Variants of a minibinder against rice calcineurin B-like protein 5

The target is calcineurin B-like protein 5 from Oryza sativa subsp. japonica.

Target sequence: MMGCLPTKQVGRSTHSLNPREAVALAAETSFTVNEVEALYDLFRKLSNSIIKDGLIHKEEFHLALFRNKKTNLFVDRVFDLFDQKGNGVIEFDEFVRSLSVFHPDAPEEQKAGFAFKLYDLRQTGFIERHELKEMVLALLDESDLNITSDAVEMIVDRTFDQADTKGDERIDQEEWNEFVKNNPYVLRNMTLPYLKDLTMVFPSFVIHSEVSEADMVA

Starting binder sequence: NDYAILVKQIEFIQSSARKKREERKREAGKDDATRLLIDLIYGLMLAILSMFLTALKELKAEADQ

Predicted structure:
């Protein structure tokens, strides 16, 4: 048995994912197979930045937005929503399925559902008044802005009272869906137009796959 | 009125958030993974600001009647 020549493990570690998985994900989303393969290159860069186990850990996800704060409320919540299995990591299939919500062809109901889950910070099934306040404060901090505490309270209270049509001091999914239905442009910023032609918009995916070093020769 | 002031404050916050998004994208350079995540996060932030703006503009319109 001197099987000294391992042969079947070469060639799949660096350039491609399982072709059946790529086809399945393309069939489940608005992405093409080529676009799923490009997303795999992106996923590998994120998943290999700190811990090289083929999974995206929260620290790797946070590196993208490193600034004057170590934690960002929206980054933490987005990570948790991408981690659909709740196992503390983002797997490739979760990454692709979650990104598809931001695709131009994704149903608005999917965008509304994603946003509701994001804004429901404590995952109670309701958006509460203090959660809206937390989100306003996080937005101000991220934008390096200060407004008066009174202005923050007024923004939160007036917005919350408008959305809480049942008057029960909580915004449920039904109230949220009605608000979005009556205001169809509220979620337009959740659309990333370049996801429709991903390989055409991000040529660096292709360039980085073909060129292993940055040769900036004049 | 009070609603007009709040509308202008939200619009200022939106403008500042868009500027910050572009600043962070410039700092990321050719790192497309980071650029994508920045666009995604700021898209969600701008969406909640749009919700606030919409509600306040409706209240302003009612107050102006």
């Amino acid at each position: 048995m001197m099987g000294c020549l391992p042969t079947k493990q070469v060639g799949r570690s660096t350039h491609s994912l399982n072709p059946r998985e790529a086809v399945a994900l393309a069939a489940e989303t608005s992405f093409t197979v080529n676009e799923v393969e490009a997303l795999y290159d992106l996923f590998r860069k994120l998943s290999n930045s700190i811990i090289k186990d083929g999974l995206i850990h929260k620290e790797e996800f946070h590196l993208a937005l490193f600034r004057n704060k170590k934690t960002n409320l929206f980054v933490d919540r987005v990570f948790d929503l991408f981690d659909q299995k709740g196992n503390g990591v983002i797997e490739f299939d979760e990454f692709v399925r979650s990104l598809s919500v931001f695709h131009p062809d994704a149903p608005e109901e999917q965008k509304a559902g994603f946003a509701f889950k994001l804004y429901d910070l404590r995952q109670t099934g309701f958006i509460e008044r203090h959660e809206l306040k937390e989100m306003v404060l996080a937005l101000l901090d991220e934008s390096d802005l200060n407004i008066t505490s009174d202005a923050v309270e007024m923004i939160v209270d007036r917005t919350f009272d408008q959305a809480d049509t049942k008057g029960d001091e909580r915004i449920d999914q039904e109230e949220w869906n009605e608000f979005v239905k009556n205001n169809p442009y509220v979620l337009r910023n959740m659309t990333l137009p370049y996801l429709k032609d991903l390989t055409m918009v991000f040529p660096s995916f292709v360039i980085h796959s073909e060129v292993s070093e940055a040769d900036m020769v004049a | 009125n009070d609603y007009a002031i709040l509308v202008k404050q939200i619009e200022f916050i939106q403008s500042s958030a868009r500027k910050k998004r572009e600043e962070r994208k410039r700092e990321a350079g050719k790192d497309d993974a980071t650029r994508l995540l920045i666009d995604l996060i700021y898209g969600l932030m701008l969406a909640i600001l749009s919700m606030f703006l919409t509600a306040l503009k409706e209240l302003k319109a009612e107050a102006d009647q």

All structures and effects described here come from computation, and none was measured in an experiment.

1. Swapping Ser16 to Asn, in helix 1 of the binder, is predicted to be neutral. Both side chains rest against target Leu145, and the longer amide adds a hydrogen bond to the backbone of target Ser143. That bond brings no net gain, and the starting design remains the parent.

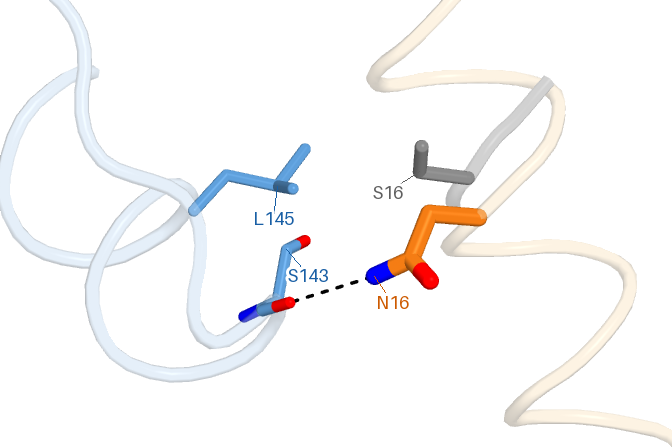
Ser16 to Asn, with the old side chain in gray, the new one in orange, and target Ser143 and Leu145 in blue. Throughout, dashed lines are the polar contacts of just the one model drawn; the text goes by what most predictions agree on, which may be fewer bonds.

2. With Lys30 to Gly in the loop, and Ser50 to Asp and Ala55 to Val in helix 2, computed binding goes up. Asp50 keeps the serine's contact with target Val186 and adds a salt bridge to target Arg188 and a hydrogen bond to target Asn189. Val55 still meets target Thr159 and Gln162 and now reaches target Phe179, while position 30 has no steady contact before or after. Charge pairing and fuller nonpolar packing are both plausible causes, though neither is isolated. This variant becomes the parent.

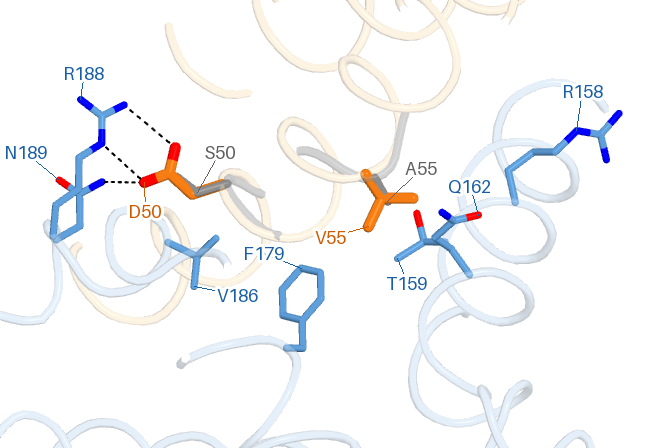
Ala55 to Val and Ser50 to Asp, with target Thr159, Gln162, Phe179, Val186, Arg188 and Asn189.

3. Leu56 to Met, late in helix 2, is predicted to be slightly beneficial. Leucine only grazes target Ile155 and Arg158, whereas methionine lies against the arginine. Its longer, unbranched side chain probably reaches that surface more easily. The swap is kept.

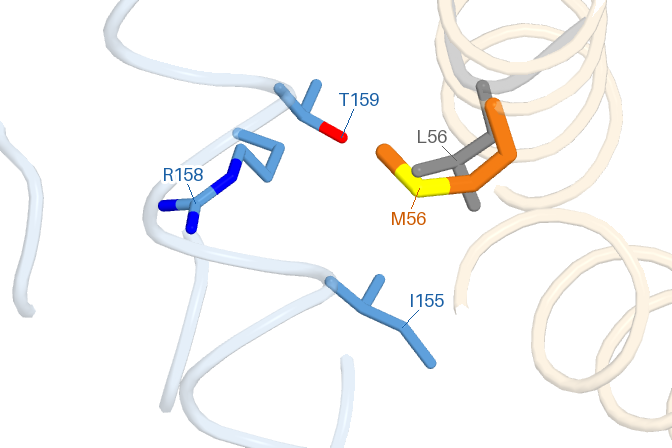
Leu56 to Met beside target Ile155, Arg158 and Thr159.

4. Pairing Gln9 to Asn in helix 1 with Thr34 to Ser in helix 2 raises computed binding slightly. Asn9 settles against target Ile147, which glutamine only brushes. Ser34 retains the hydrogen bond to the backbone of target Ala64 without the threonine's packing there. The two contributions cannot be separated, and both swaps are carried forward.

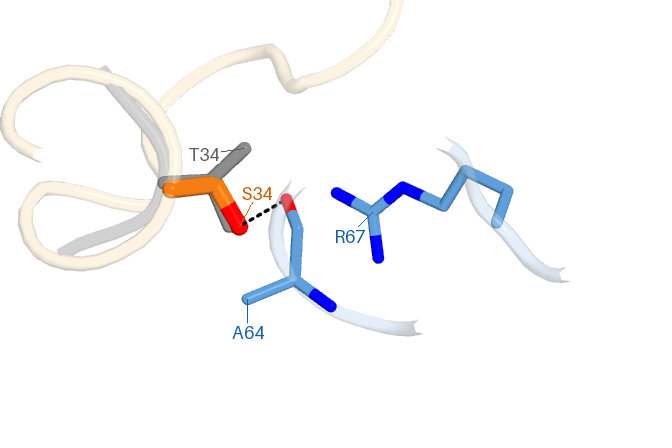
Thr34 to Ser near target Ala64 and Arg67.

5. The combination of Ser16 to Tyr and Leu59 to Asp is predicted to be deleterious. Tyr16 adds contact with target Ser143 to that with target Leu145, and Asp59, near the end of helix 2, stays against target Arg158 and forms a salt bridge with it. However, binder Tyr3 loses its hold on that arginine, and binder Ile13 leaves target Leu145. The new side chains may disturb their neighbors, although neither can be singled out. The parent is retained.

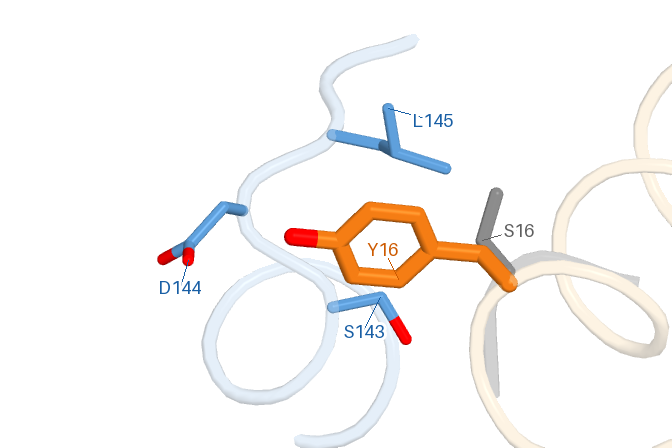
Ser16 to Tyr with target Ser143, Asp144 and Leu145.

6. When Asp32 to Glu and Leu40 to Arg are made together in helix 2, computed binding goes down. Glu32 turns a marginal contact into packing with target Leu42 and Phe202 and a salt bridge to target Lys45. Arg40 takes the leucine's place against target Phe82 and Phe102, also reaching target Leu99 and hydrogen bonding to target Ser98. Burying a charge among these nonpolar residues is the likely cost, though it is not tested alone. Neither swap is kept.

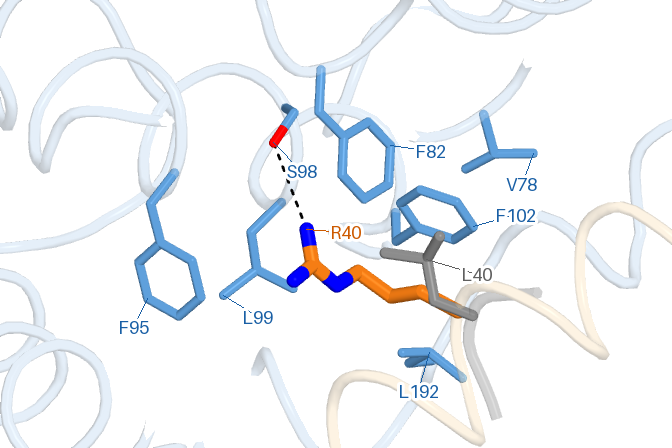
Leu40 to Arg among target Phe82, Ser98, Leu99 and Phe102.

7. Ile10 to Met, in helix 1, leaves computed binding about the same. Either residue lies against target Ile155, suggesting that this contact accepts both branched and unbranched nonpolar side chains. The parent keeps Ile10.

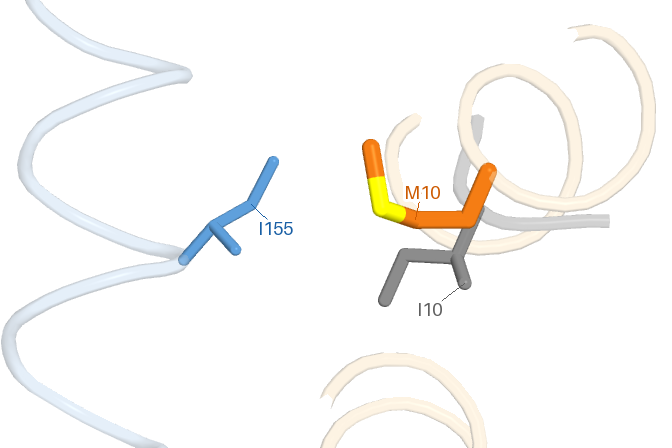
Ile10 to Met next to target Ile155.

8. A variant carrying Asp32 to Ser and Ile48 to Ala, both in helix 2, is predicted to be slightly beneficial. Position 32 remains at the fringe of the interface. Ala48 gives up the isoleucine's contact with target Leu139 but stays against target Phe74 and Tyr119, and its backbone gains a hydrogen bond to that tyrosine. The smaller side chain may let the tyrosine approach the helix, though removing the charge at position 32 could also matter. Both swaps enter the parent.

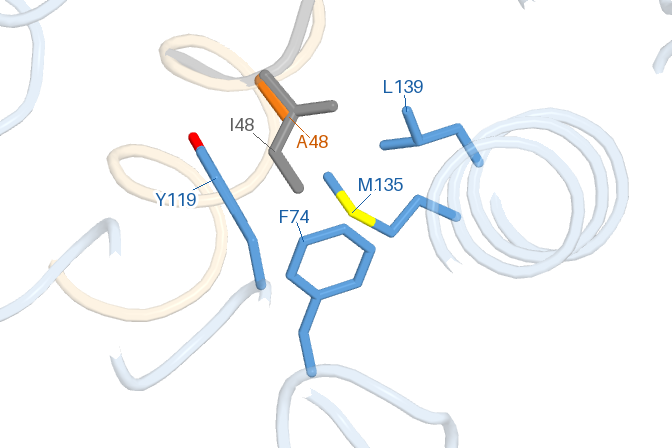
Ile48 to Ala with target Phe74, Tyr119, Met135 and Leu139.

9. Changing Leu40 to Phe is predicted to be neutral. The ring preserves the contacts with target Phe82 and Phe102 and extends to target Val78, Ser98, Leu99 and Phe114. Together with the arginine variant, this suggests a pocket that tolerates extra bulk if it is nonpolar, without rewarding it. Leu40 stays.

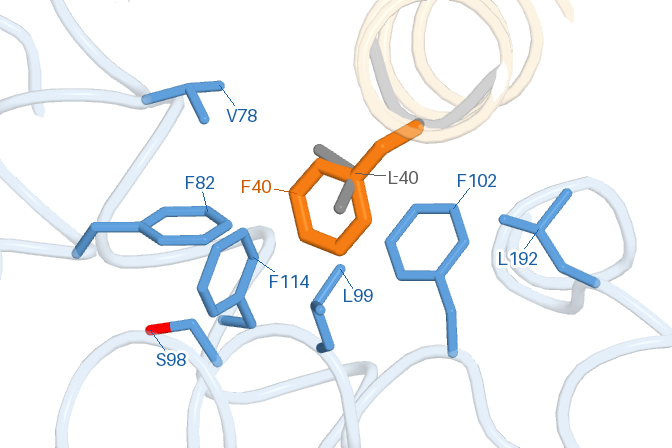
Leu40 to Phe among target Val78, Phe82, Leu99, Phe102 and Phe114.

10. Tyr3 to Trp, at the start of helix 1, has little effect on computed binding. Tryptophan remains against target Arg158, trading the tyrosine's hydrogen bond to it for contact with target Met154. The loss and gain may offset each other, and the parent is unchanged.

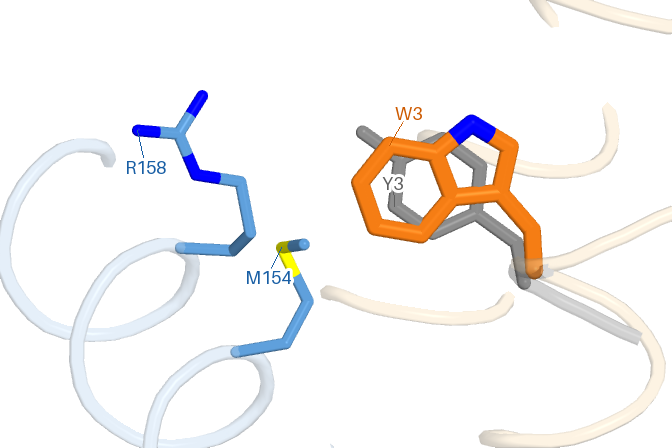
Tyr3 to Trp beside target Met154 and Arg158.

11. Together, Leu6 to Met and Ala17 to Thr in helix 1 and Leu46 to Thr in helix 2 are predicted to be neutral. Met6 covers the same patch as leucine, formed by target Ala151, Met154 and Ile155, and position 46 still meets target Asn189. Thr17 hydrogen bonds to target Ser143, which alanine scarcely reaches, but binder Ser16 loses its bond to that residue's backbone. Contacts seem mostly to be preserved or traded, and none of the swaps is kept.

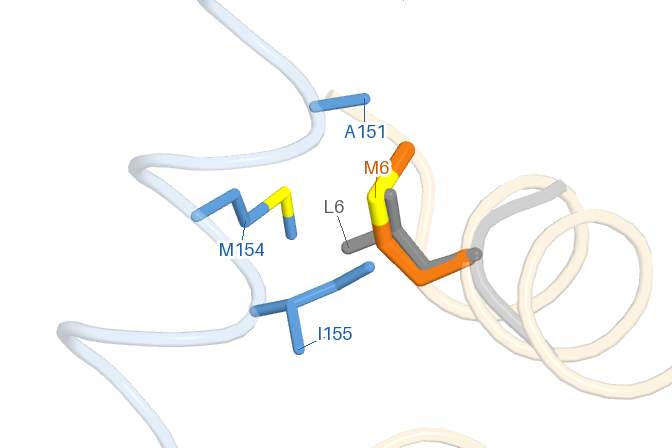
Leu6 to Met with target Ala151, Met154 and Ile155.

12. Combining Lys20 to Val in helix 1 with Ala33 to Ile and Ile41 to Leu in helix 2 lowers computed binding. Valine cannot form the lysine's salt bridge to target Asp144 and makes little contact of its own. Ile33 keeps target Leu46 but exchanges target Leu42 for Phe95. Leu41 holds target Leu65, Phe74 and Val75 while shifting from target Val78 to Phe66. Either the lost polar contact or the altered nonpolar fit could be responsible. The parent stands.

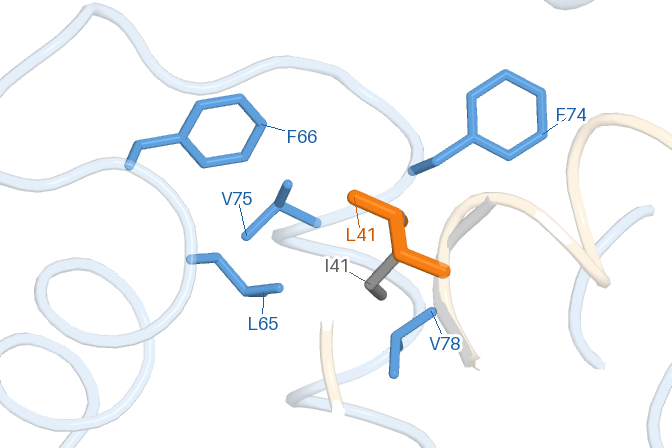
Ile41 to Leu among target Leu65, Phe66, Phe74, Val75 and Val78.

13. Reverting Asn9 to Gln while swapping Leu44 to Val is predicted to be neutral. Position 9 contacts target Ile147 either way. In the middle of helix 2, the shorter Val44 keeps target Phe102 and Leu118, loses target Phe114 and Met190, and gains target Phe74. Binder Ala47 picks up the methionine contact, which may compensate. Neither swap is adopted here.

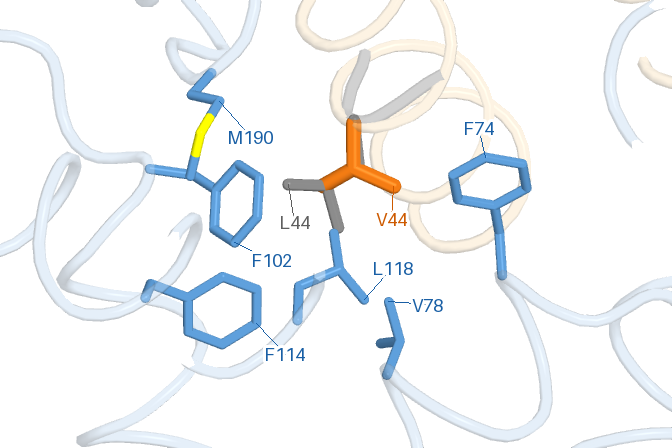
Leu44 to Val with target Phe74, Phe102, Phe114, Leu118 and Met190.

14. With Phe12 to Gln, Ser16 to Asn and Leu44 to Val, computed binding goes up slightly. In helix 1, Gln12 lies against target Leu145 as phenylalanine does, and Asn16 keeps the serine's contacts while fitting more closely against target Ser143. Val44 repeats the exchange seen in the previous variant, and binder Ile13 gains contact with target Leu139 and a backbone hydrogen bond to target Ser143. Asn16 and Val44 each appear in earlier neutral variants, so the gain may reflect Gln12 or the combination. All three are carried forward.

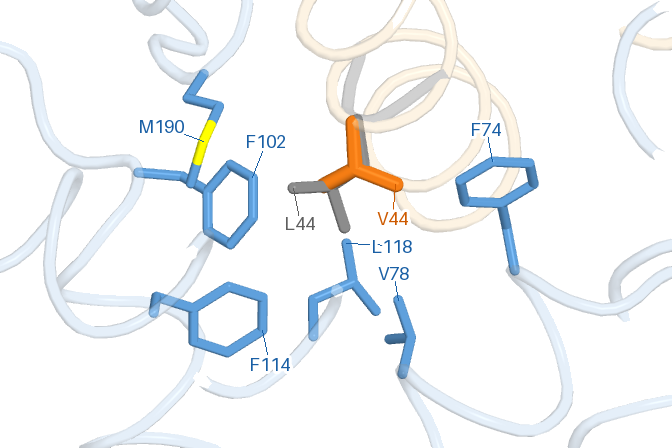
Leu44 to Val amid target Phe74, Val78, Phe102 and Leu118.

15. On its own, Ala17 to Leu is predicted to be slightly beneficial. Alanine only skims target Ser143, whereas leucine lies across both target Glu142 and Ser143. Even polar residues offer carbon atoms for packing, and the larger side chain probably gains by covering them. Leu17 joins the parent.

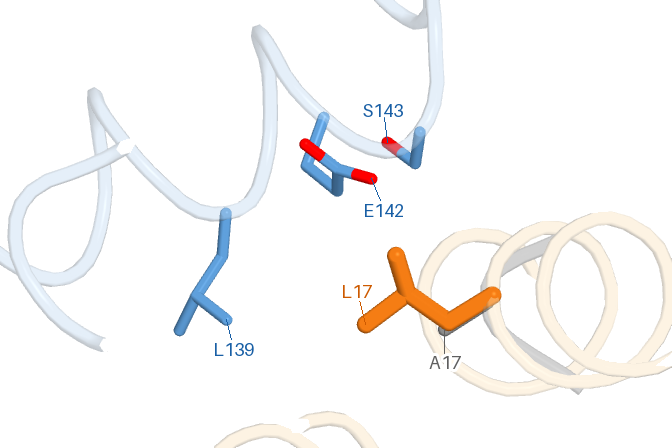
Ala17 to Leu near target Leu139, Glu142 and Ser143.

16. Tyr3 to Ile, Lys20 to Tyr and Met51 to Trp jointly leave computed binding about level. Ile3 loses the hydrogen bond and most of the contact with target Arg158. Tyr20 replaces the salt bridge to target Asp144 with a hydrogen bond and packing, and drops the bond to the backbone of target Glu142. In helix 2, Trp51 occupies the methionine's pocket of target Tyr119, Thr159, Trp176 and Phe179 and extends to target Leu132 and Ile171. Gains may be masking losses, and the parent is retained.

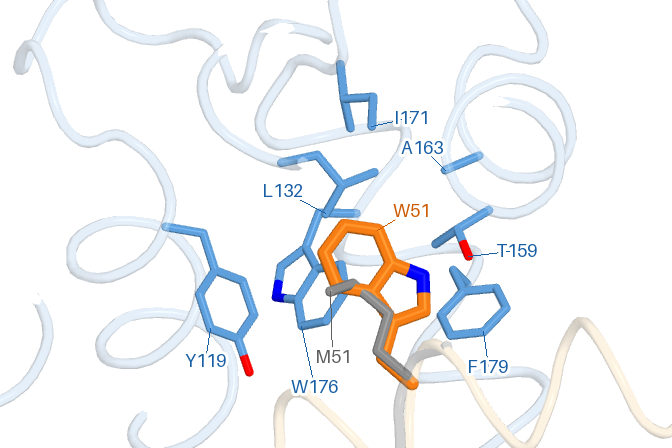
Met51 to Trp among target Tyr119, Leu132, Thr159, Ile171, Trp176 and Phe179.

17. The helix 2 swaps Gly43 to Ser, Leu49 to Val and Met51 to Leu are predicted to be neutral as a set. Position 43 remains only loosely in touch with target Asn189, Val49 preserves the contact with target Leu139, and Leu51 meets the same pocket residues as methionine. This largely aromatic pocket appears to accept several nonpolar shapes. The swaps are not kept.

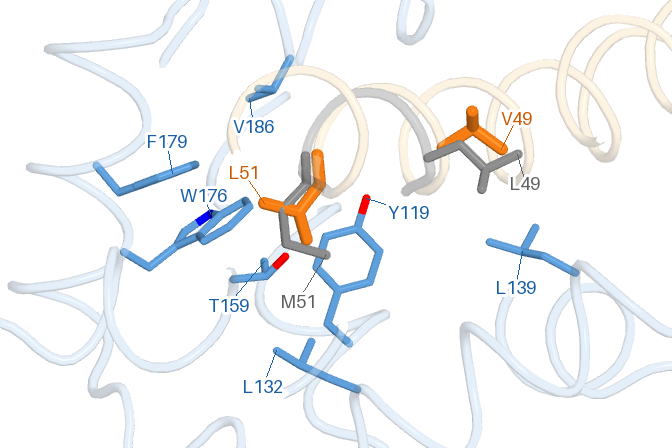
Met51 to Leu and Leu49 to Val, with target Tyr119, Leu139, Thr159, Trp176 and Phe179.

18. After Ala28 to Gln, at the end of helix 1, computed binding is essentially unchanged. Alanine hardly reaches target Arg67, while glutamine hydrogen bonds to it and to the backbone of target Leu65. Such bonds may only repay the cost of displacing water and ordering a flexible side chain. Ala28 remains.

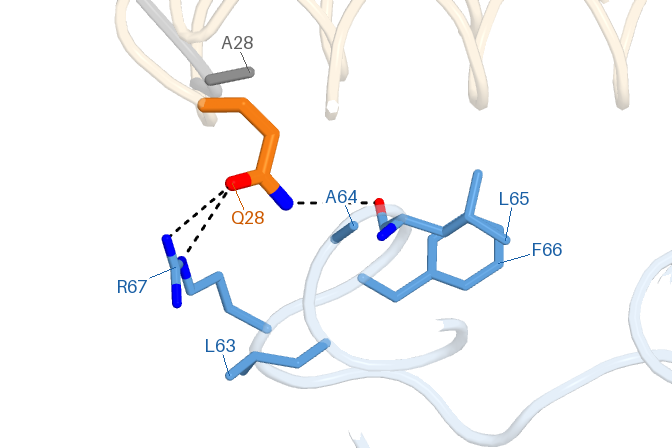
Ala28 to Gln beside target Leu65, Phe66 and Arg67.

19. The loop swap Asp31 to Ser is predicted to be neutral. It removes a salt bridge to target Arg67, and serine finds no lasting partner. The bridge may be worth little, or new contacts elsewhere, such as binder Arg35 with target Ser204, may make up for it. The parent keeps Asp31.

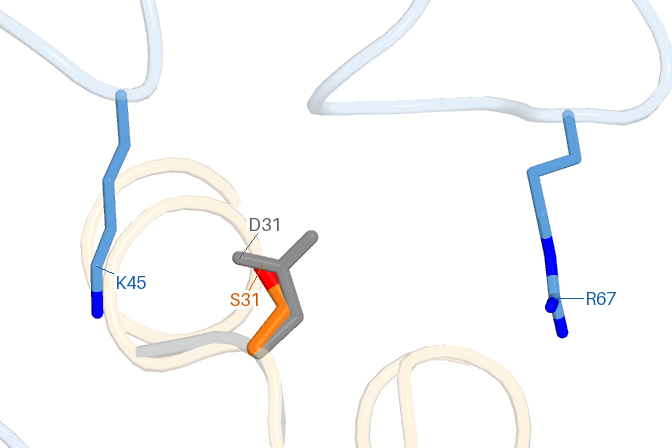
Asp31 to Ser with target Lys45 and Arg67.

The best design overall is variant 15, which accumulates the swaps of variants 2, 3, 4, 8, 14 and 15. Its computed binding is far better than that of the starting design, and its interface is predicted with confidence.

Final binder sequence: NDYAILVKNIEQIQSNLRKKREERKREAGGDSASRLLIDLIYGVMLAALDMFLTVMKELKAEADQ

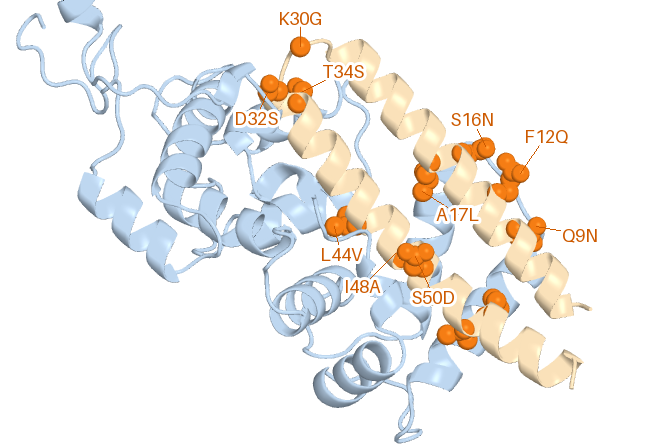
The final complex, with the target in pale blue, the binder in pale orange, and side chains that differ from the start as orange spheres.

The predictions favor a binder whose helix 2 lays a long nonpolar face against the target. Binder Leu37 and Ile41 meet the region around target Leu65, Leu40 and Val44 flank target Phe102, and Met51, Phe52 and Val55 gather around target Thr159. Positions 40 and 51 accept aliphatic or aromatic side chains, valine suffices at 44 and alanine at 48, and methionine is slightly preferred to leucine at 56. Helix 1 adds nonpolar contacts through Leu6, Ile10 and Ile13, with a small predicted benefit from leucine at 17.

Around this core, the favored design matches the target's charges, with binder Asp50 facing target Arg188 and binder Lys20 and Arg24 facing target Asp144 and Glu142. Added hydrogen bonds or extra bulk do not reliably raise computed binding. The predictions argue against a buried charge at position 40, against Tyr16 combined with Asp59, and against losing the polar contact at position 20 while reshaping positions 33 and 41, although each of these cautions rests on a variant with several swaps.